Biochemist: A tryptophan sits on a helical stretch of our target, an ethanolamine utilization protein from Coriobacteriales. What does a minibinder need to fit around it?

The target sequence: MSTKRLMVIGLDGSGKSTLADLVEGGESNHAHREDCYYRERCFEVPGRYIENHWMHSIIIMLAQNQASSMLMLLDGSTCESFYSSGYARAFTCPCLGVLTKAPADADARAKGIAKLEAAGCTEILCVSTETGEGVGELLDWVAARM

The starting binder, 86 residues long: QRLLIMNMHTVYRDAIAEVDKESDPDKLEEIRDNLEVARRTIVMLFRNRGISEEYIEKHERYIKLMVKAAFEGDPELALEYLDKLN

Predicted structure:
Amino acid sequence: MSTKRLMVIGLDGSGKSTLADLVEGGESNHAHREDCYYRERCFEVPGRYIENHWMHSIIIMLAQNQASSMLMLLDGSTCESFYSSGYARAFTCPCLGVLTKAPADADARAKGIAKLEAAGCTEILCVSTETGEGVGELLDWVAARM
Amino acid sequence: QRLLIMNMHTVYRDAIAEVDKESDPDKLEEIRDNLEVARRTIVMLFRNRGISEEYIEKHERYIKLMVKAAFEGDPELALEYLDKLN
Repeated sequence: MSTKRLMVIGLDGSGKSTLADLVEGGESNHAHREDCYYRERCFEVPGRYIENHWMHSIIIMLAQNQASSMLMLLDGSTCESFYSSGYARAFTCPCLGVLTKAPADADARAKGIAKLEAAGCTEILCVSTETGEGVGELLDWVAARM
Repeated sequence: QRLLIMNMHTVYRDAIAEVDKESDPDKLEEIRDNLEVARRTIVMLFRNRGISEEYIEKHERYIKLMVKAAFEGDPELALEYLDKLN
């Protein structure tokens, strides 16, 4: 049994719980412990930690203590990002940038990818649970690092 | 452990600055609520890393004083209390 979990971060509504369910193999129960939502293989950080920049170092502390890998989500339908430039480079575990609800429009998609790149992500997937885009690749990425 | 304590200082220094520049009572209360969440999270992380209960008790005492000073408009005093946790 792994001593660390996949950490999932992003604004509320960006798809954290949906992706967490996929990683767990389907809808799963979770426990709210010390503000995070823990499942067997992953945990989600509340979106307010992203919204409040002074809390960003807490996410780094959580990753150092509890994360073997992480997903950094950006909602492709809003493209709203609070990630500081280069933020992903503060994490020592593997980090996958995920553009969720990936838009079909090429310009909107490119804008979302660029924001994740500016945040420091070097690996990025576009994912849509409605179309299935990127889901298999995301699950493969996670499985290889569990 | 030293990295964990350094990150704790960053969180609280940034929180003090946020309180100092904010004048809206509703937003100040939101920062206070989030500070309480941050404090509990940090204590959990300290325990997971085996930081002594003596240090955790010191943390609880000085953070209480730090928060009071920050919300009373004395960020320099708040920083002095935070600096006791080195």

Structural biologist: That tryptophan is target W54. Near it lie the target's greasy I58, M61 and L62, bordered by polar and charged residues such as E34, D35, R48, N65 and Q66. The binder covers this surface with its first and second helices. Every structure and outcome here is computed, with no affinity measurement behind it.

Biochemist: The first round tries H9L in the binder's first helix. What happens?

Structural biologist: It is predicted to be tolerated. Neither histidine nor leucine keeps a steady hold on the target, and binder L3 slips off target Q64 at no evident cost. The starting design remains the incumbent.

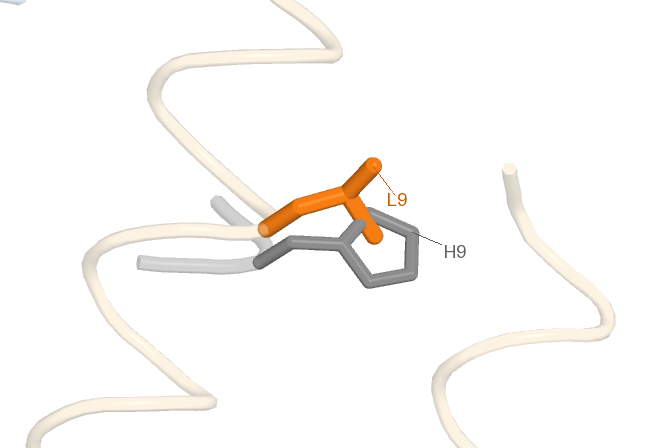
Binder H9L, with no target residue close enough to draw; close-ups show old side chains gray, new ones orange and target residues blue. In every panel, a dashed line is a polar contact in that particular model; the text follows the consensus of the predictions, so the two can differ.

Biochemist: What about A15G, on the same helix?

Structural biologist: Predicted binding is weaker, so it is dropped. The alanine's methyl rests against target W54, which glycine hardly reaches, and binder N34 loses its hydrogen bond to target R48. Glycine probably both leaves a gap and loosens the helix.

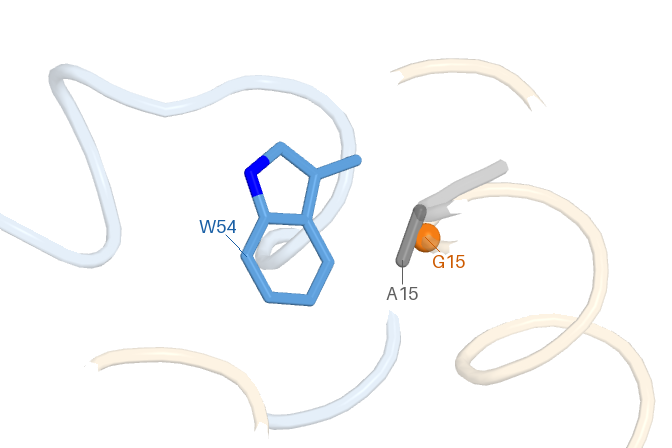
Binder A15G beside target W54.

Biochemist: And V37P, in the second helix?

Structural biologist: That is predicted to be advantageous and gives a new incumbent. Proline leans on target D35 as valine does, while binder I31 now reaches target W54. Proline often disrupts helices, but here it may adjust this one to enclose the tryptophan better.

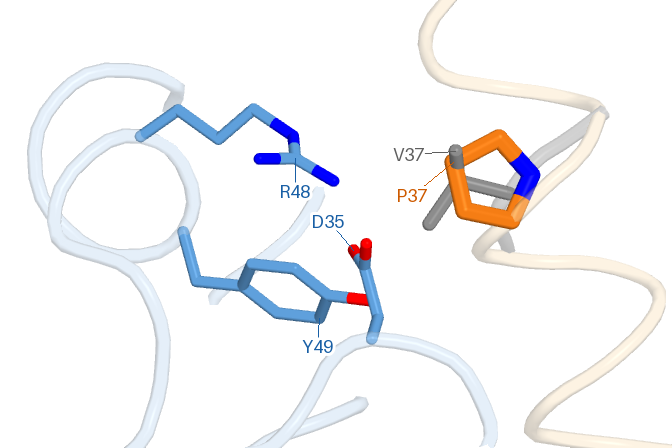
Binder V37P with target D35, R48 and Y49.

Biochemist: How does V11Q+D14P fare?

Structural biologist: Predicted binding is far weaker, with no reliable bound arrangement, and the pair is discarded. In the incumbent, binder V11 nestles among target W54, S57 and I58, and binder D14 lies against W54. A polar group in that niche or a proline within the helix could be responsible.

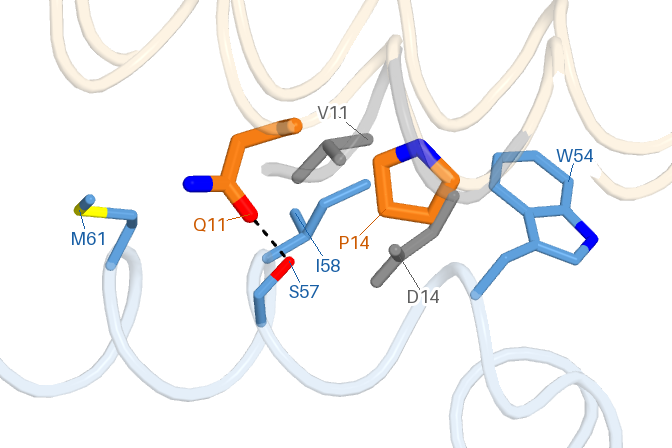
Binder V11Q+D14P with target W54, S57, I58 and M61.

Biochemist: Then D14V alone?

Structural biologist: It is predicted to be damaging, so aspartate stays. Both side chains touch target W54, leaving the contacts no help in explaining this. Perhaps the position is exposed enough to prefer a polar residue.

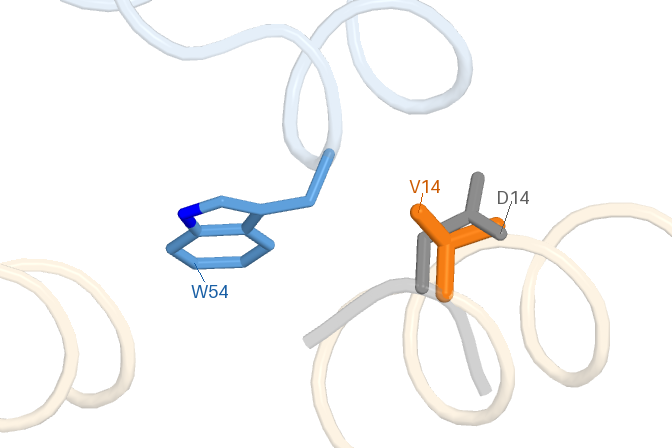
Binder D14V beside target W54.

Biochemist: What comes of T41I+N48E, both in the second helix?

Structural biologist: Predicted binding is stronger, and the pair joins the incumbent. Threonine 41 of the binder contacts target I58 and L62; isoleucine keeps those and extends to target E34 and Y49. Binder N48 only grazes target Q66, whereas the longer glutamate hydrogen-bonds to it. Either replacement could supply the gain.

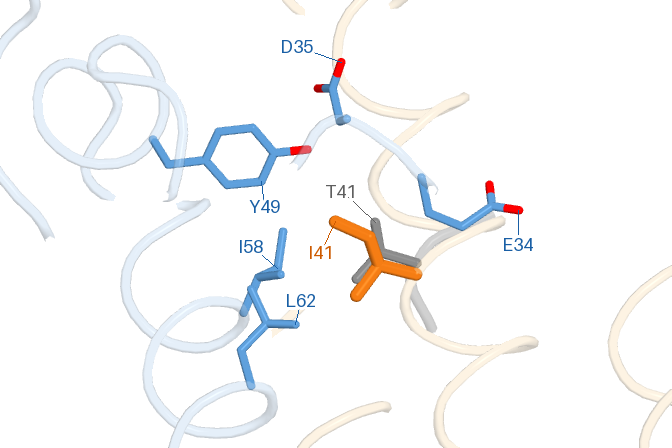
Binder T41I with target E34, D35, Y49, I58 and L62.

Biochemist: Next is I31M+M44D.

Structural biologist: This is predicted to be severely damaging and is left behind. Methionine at binder position 31 largely gives up isoleucine's contact with target W54. Aspartate at 44 forms a salt bridge with target R33, but also puts a negative charge against target E34, where methionine is neutral. Lost packing and repulsion may both contribute.

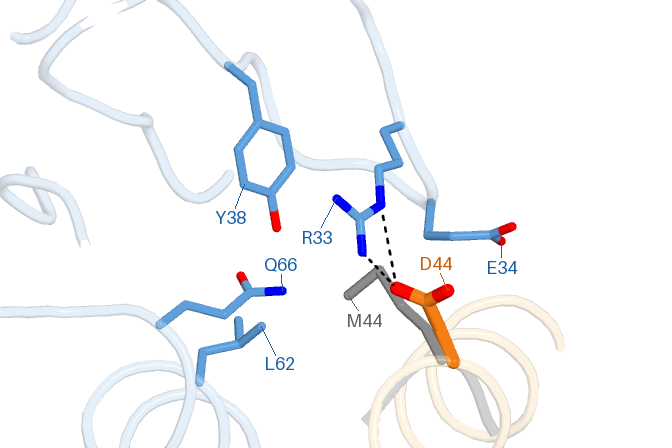
Binder M44D with target R33, E34, Y38, L62 and Q66.

Biochemist: What does H9L do on the present incumbent?

Structural biologist: Predicted binding is essentially unchanged. Again neither residue engages the target consistently, and histidine stays.

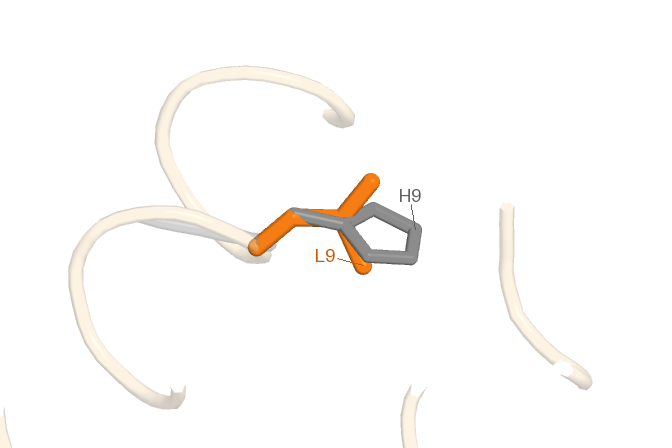
Binder H9L, with no target residue near enough to show.

Biochemist: And Q1N+I41T+E57K+H59F?

Structural biologist: The set is predicted to be advantageous and becomes the incumbent. The restored binder T41 hydrogen-bonds to target Y49 and still touches L62, giving up E34 and I58. Binder position 1, in a loop, and positions 57 and 59, in the third helix, make no lasting target contact before or after.

Elsewhere, binder T10 meets target S57 and binder L45 gains a backbone hydrogen bond with target N65, although binder P37 eases off target D35 and binder E30 approaches the similarly charged target E51. The distant replacements might shift the helices, so threonine cannot take sole credit.

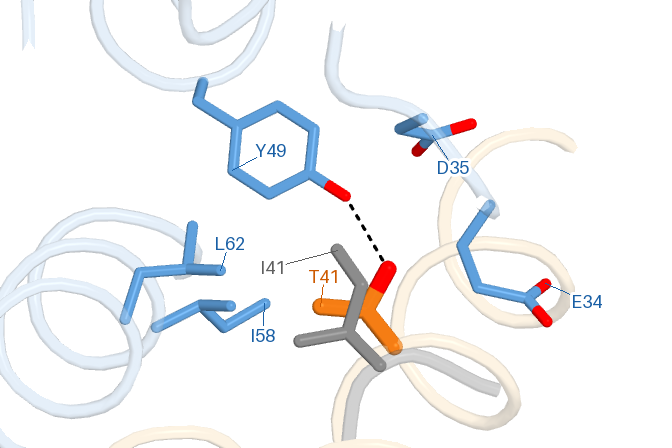
Binder I41T with target E34, D35, Y49, I58 and L62.

Biochemist: Back in the first helix, what about N7Q+V11I?

Structural biologist: Predicted binding is weaker, and neither is kept. Glutamine retains asparagine's contact with target M61 and adds a hydrogen bond to target Q64, while isoleucine adds M61 to valine's neighbors. But binder L3, T10 and I42 lose target Q64, S57 and M61, respectively. The larger side chains may prop the surfaces apart.

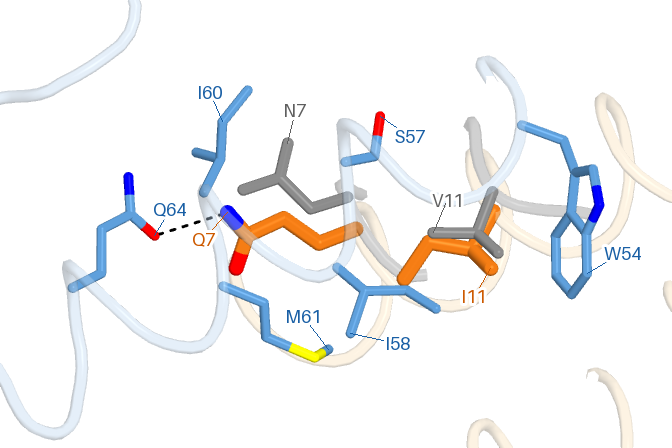
Binder N7Q+V11I with target W54, S57, I58, I60, M61 and Q64.

Biochemist: What does E30R do in the second helix?

Structural biologist: It is predicted to be tolerated, leaving the incumbent in place. Arginine removes the like-charge pairing with target E51 but finds no steady partner. That repulsion seems to matter little.

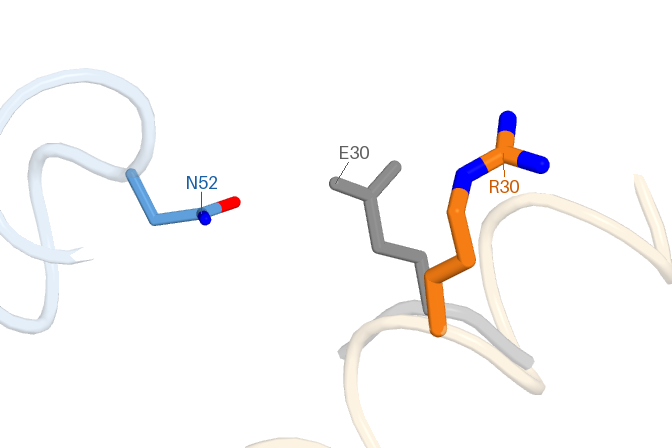
Binder E30R near target N52.

Biochemist: And L3M+R40Y?

Structural biologist: Predicted binding stays about level, so they are not adopted. Methionine only brushes target Q64, where leucine sits firmly. Tyrosine trades arginine's salt bridge with target E34 for simple packing, and binder P37 regains target D35.

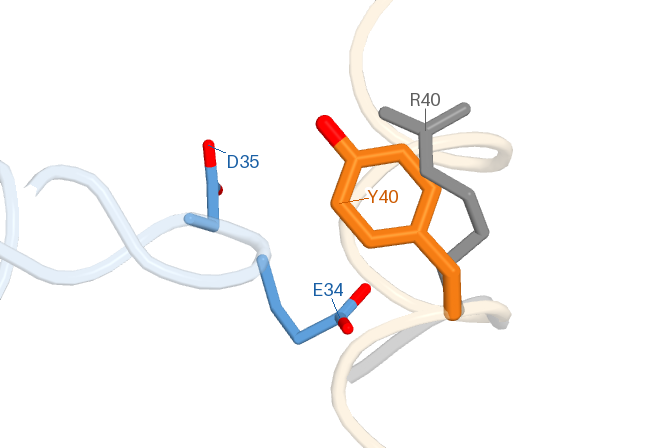
Binder R40Y with target E34 and D35.

Biochemist: How about D14N?

Structural biologist: This replacement is predicted to be tolerated, with no gain to carry forward. Asparagine lies against target W54 like aspartate, and binder E30 moves away from target E51. Set beside the valine result, this suggests that polarity or shape matters more here than charge.

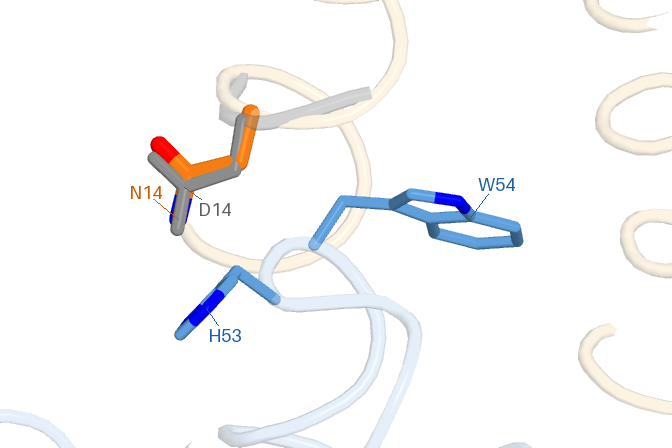
Binder D14N with target H53 and W54.

Biochemist: What is the result of L3I+R40H?

Structural biologist: Predicted binding hardly moves, and the incumbent stands. Isoleucine has little contact with target Q64, and histidine little with target E34. Neither the leucine contact nor the arginine salt bridge looks essential.

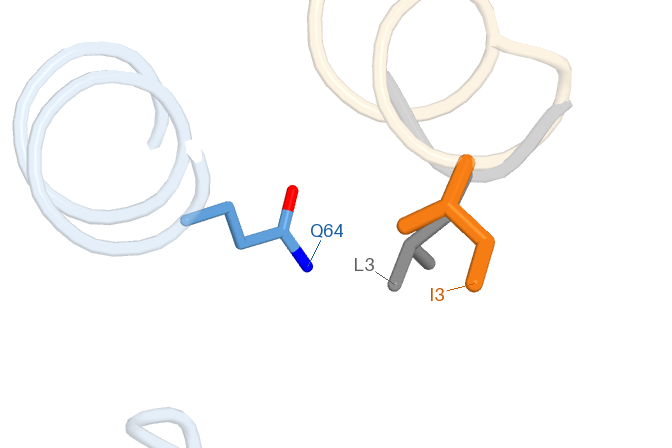
Binder L3I beside target Q64.

Biochemist: Now I42E+L45H+F46G+E48S, along the second helix.

Structural biologist: They are predicted to be severely damaging, yield no trustworthy complex and are dropped. In the incumbent, binder I42 and L45 cover target M61, with F46 just skimming it. L45 also reaches target L62, N65 and Q66, and binder E48 hydrogen-bonds to N65 and Q66. Putting polar groups over the greasy patch while shortening its neighbors plausibly dismantles this end of the interface.

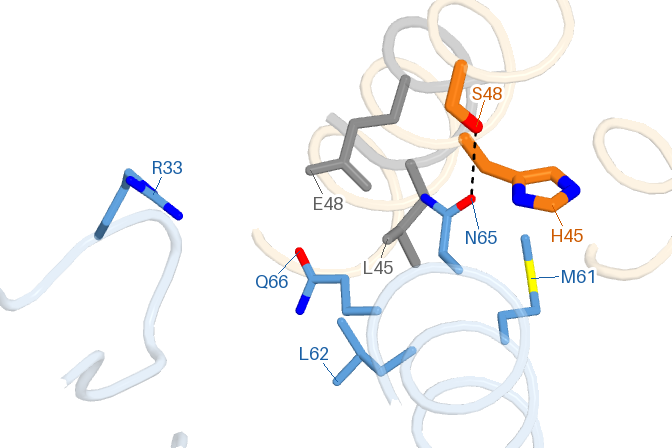
Binder L45H+E48S with target R33, M61, L62, N65 and Q66.

Biochemist: What about V11N+A15G+I31V+P37D?

Structural biologist: Predicted binding is much weaker, so the incumbent holds. Asparagine hydrogen-bonds to target S57 and keeps I58 but loses W54. Glycine and binder A38 also withdraw from W54, though the new valine still touches it. Aspartate gains a salt bridge with target R48 while crowding the negative target D35, and binder T41 loses its bond to target Y49. The new polar contacts apparently cannot offset these losses.

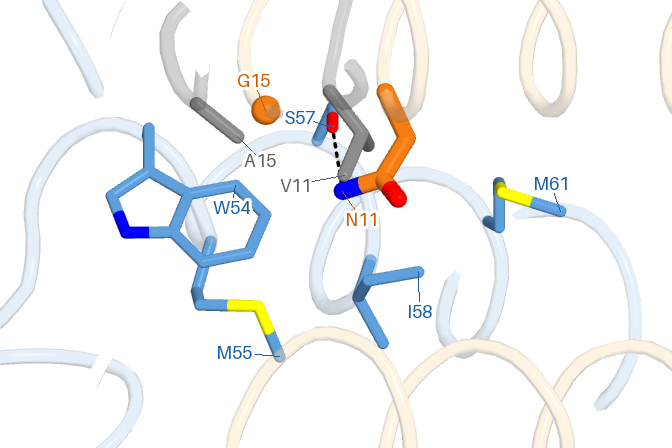
Binder V11N+A15G with target W54, M55, S57, I58 and M61.

Biochemist: And A15P+N34D+L35P+A38R?

Structural biologist: The combination is predicted to be heavily damaging, has no dependable docked structure and is set aside. All the original residues touch target W54, and binder N34 also contacts target M55 and hydrogen-bonds to target R48. Prolines may distort both helices, and arginine probably overfills the space alanine occupies.

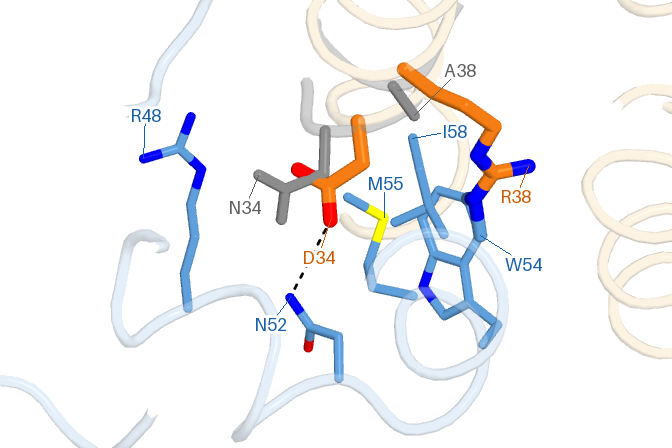
Binder N34D+A38R with target R48, N52, W54, M55 and I58.

Biochemist: What happens with L3T+D14Q+L45Q+F46D?

Structural biologist: Predicted binding is far weaker, and these are not kept. Threonine loses target Q64, and binder Q14 leaves target W54 to hydrogen-bond with S57. Binder Q45 hydrogen-bonds to target Y38, N65 and Q66 but abandons M61, while aspartate at 46 merely grazes N65. Binder L4 also loses M61, and binder V11 loses W54. Extra hydrogen bonds seem a poor trade for nonpolar packing.

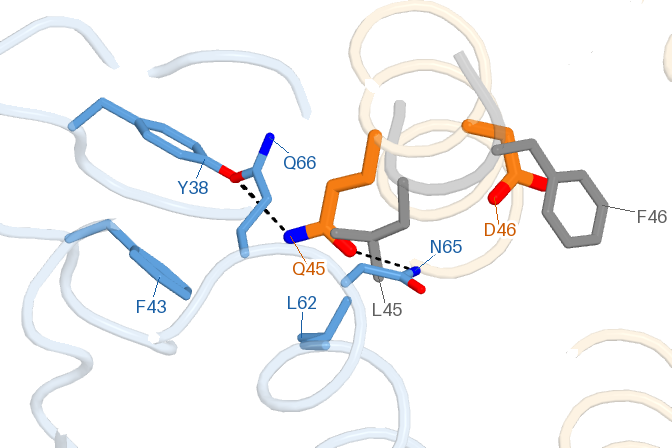
Binder L45Q+F46D with target Y38, F43, L62, N65 and Q66, the old binder overlaid on the new pose.

Biochemist: Which design comes out best overall?

Structural biologist: The incumbent from the ninth round, with a confidently modelled interface and far stronger predicted binding than the start. It carries Q1N+V37P+N48E+E57K+H59F, with position 41 back at threonine.

Its sequence: NRLLIMNMHTVYRDAIAEVDKESDPDKLEEIRDNLEPARRTIVMLFRERGISEEYIKKFERYIKLMVKAAFEGDPELALEYLDKLN

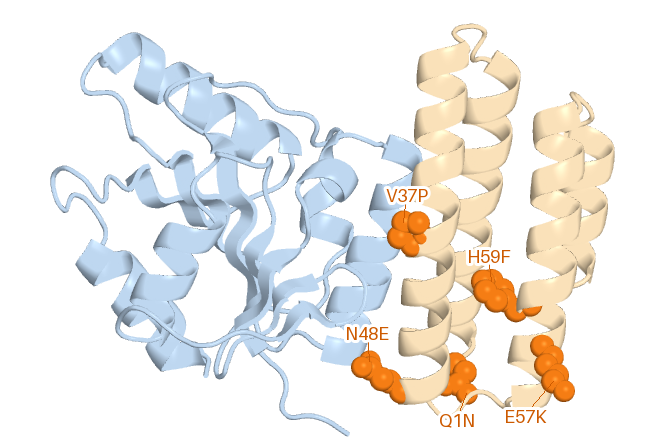
The final complex, with the target pale blue, the binder pale orange and side chains that differ from the start as orange spheres.

Biochemist: So what does this target want from a binder?

Structural biologist: The predictions favor a snug, largely nonpolar enclosure for target W54: small alanines at binder positions 15 and 38, with V11, I31 and L35 around them. They also favor covering target M61 and L62, chiefly with hydrophobic residues such as binder L4, M8, I42 and L45. Much of this rests on grouped replacements, so individual contributions are uncertain.

At the edges, the preferred design has binder N34 bonding to target R48, T41 to target Y49, and E48 and R49 to target N65, with E48 also reaching Q66. Proline suits binder position 37, aspartate or asparagine suits 14, and 3, 9, 30 and 40 look permissive. The predictions argue against glycine at 15, prolines in positions touching target W54, extra bulk at 7 and 11 together, acids next to target E34 or D35, and exchanging nonpolar cover for additional hydrogen bonds.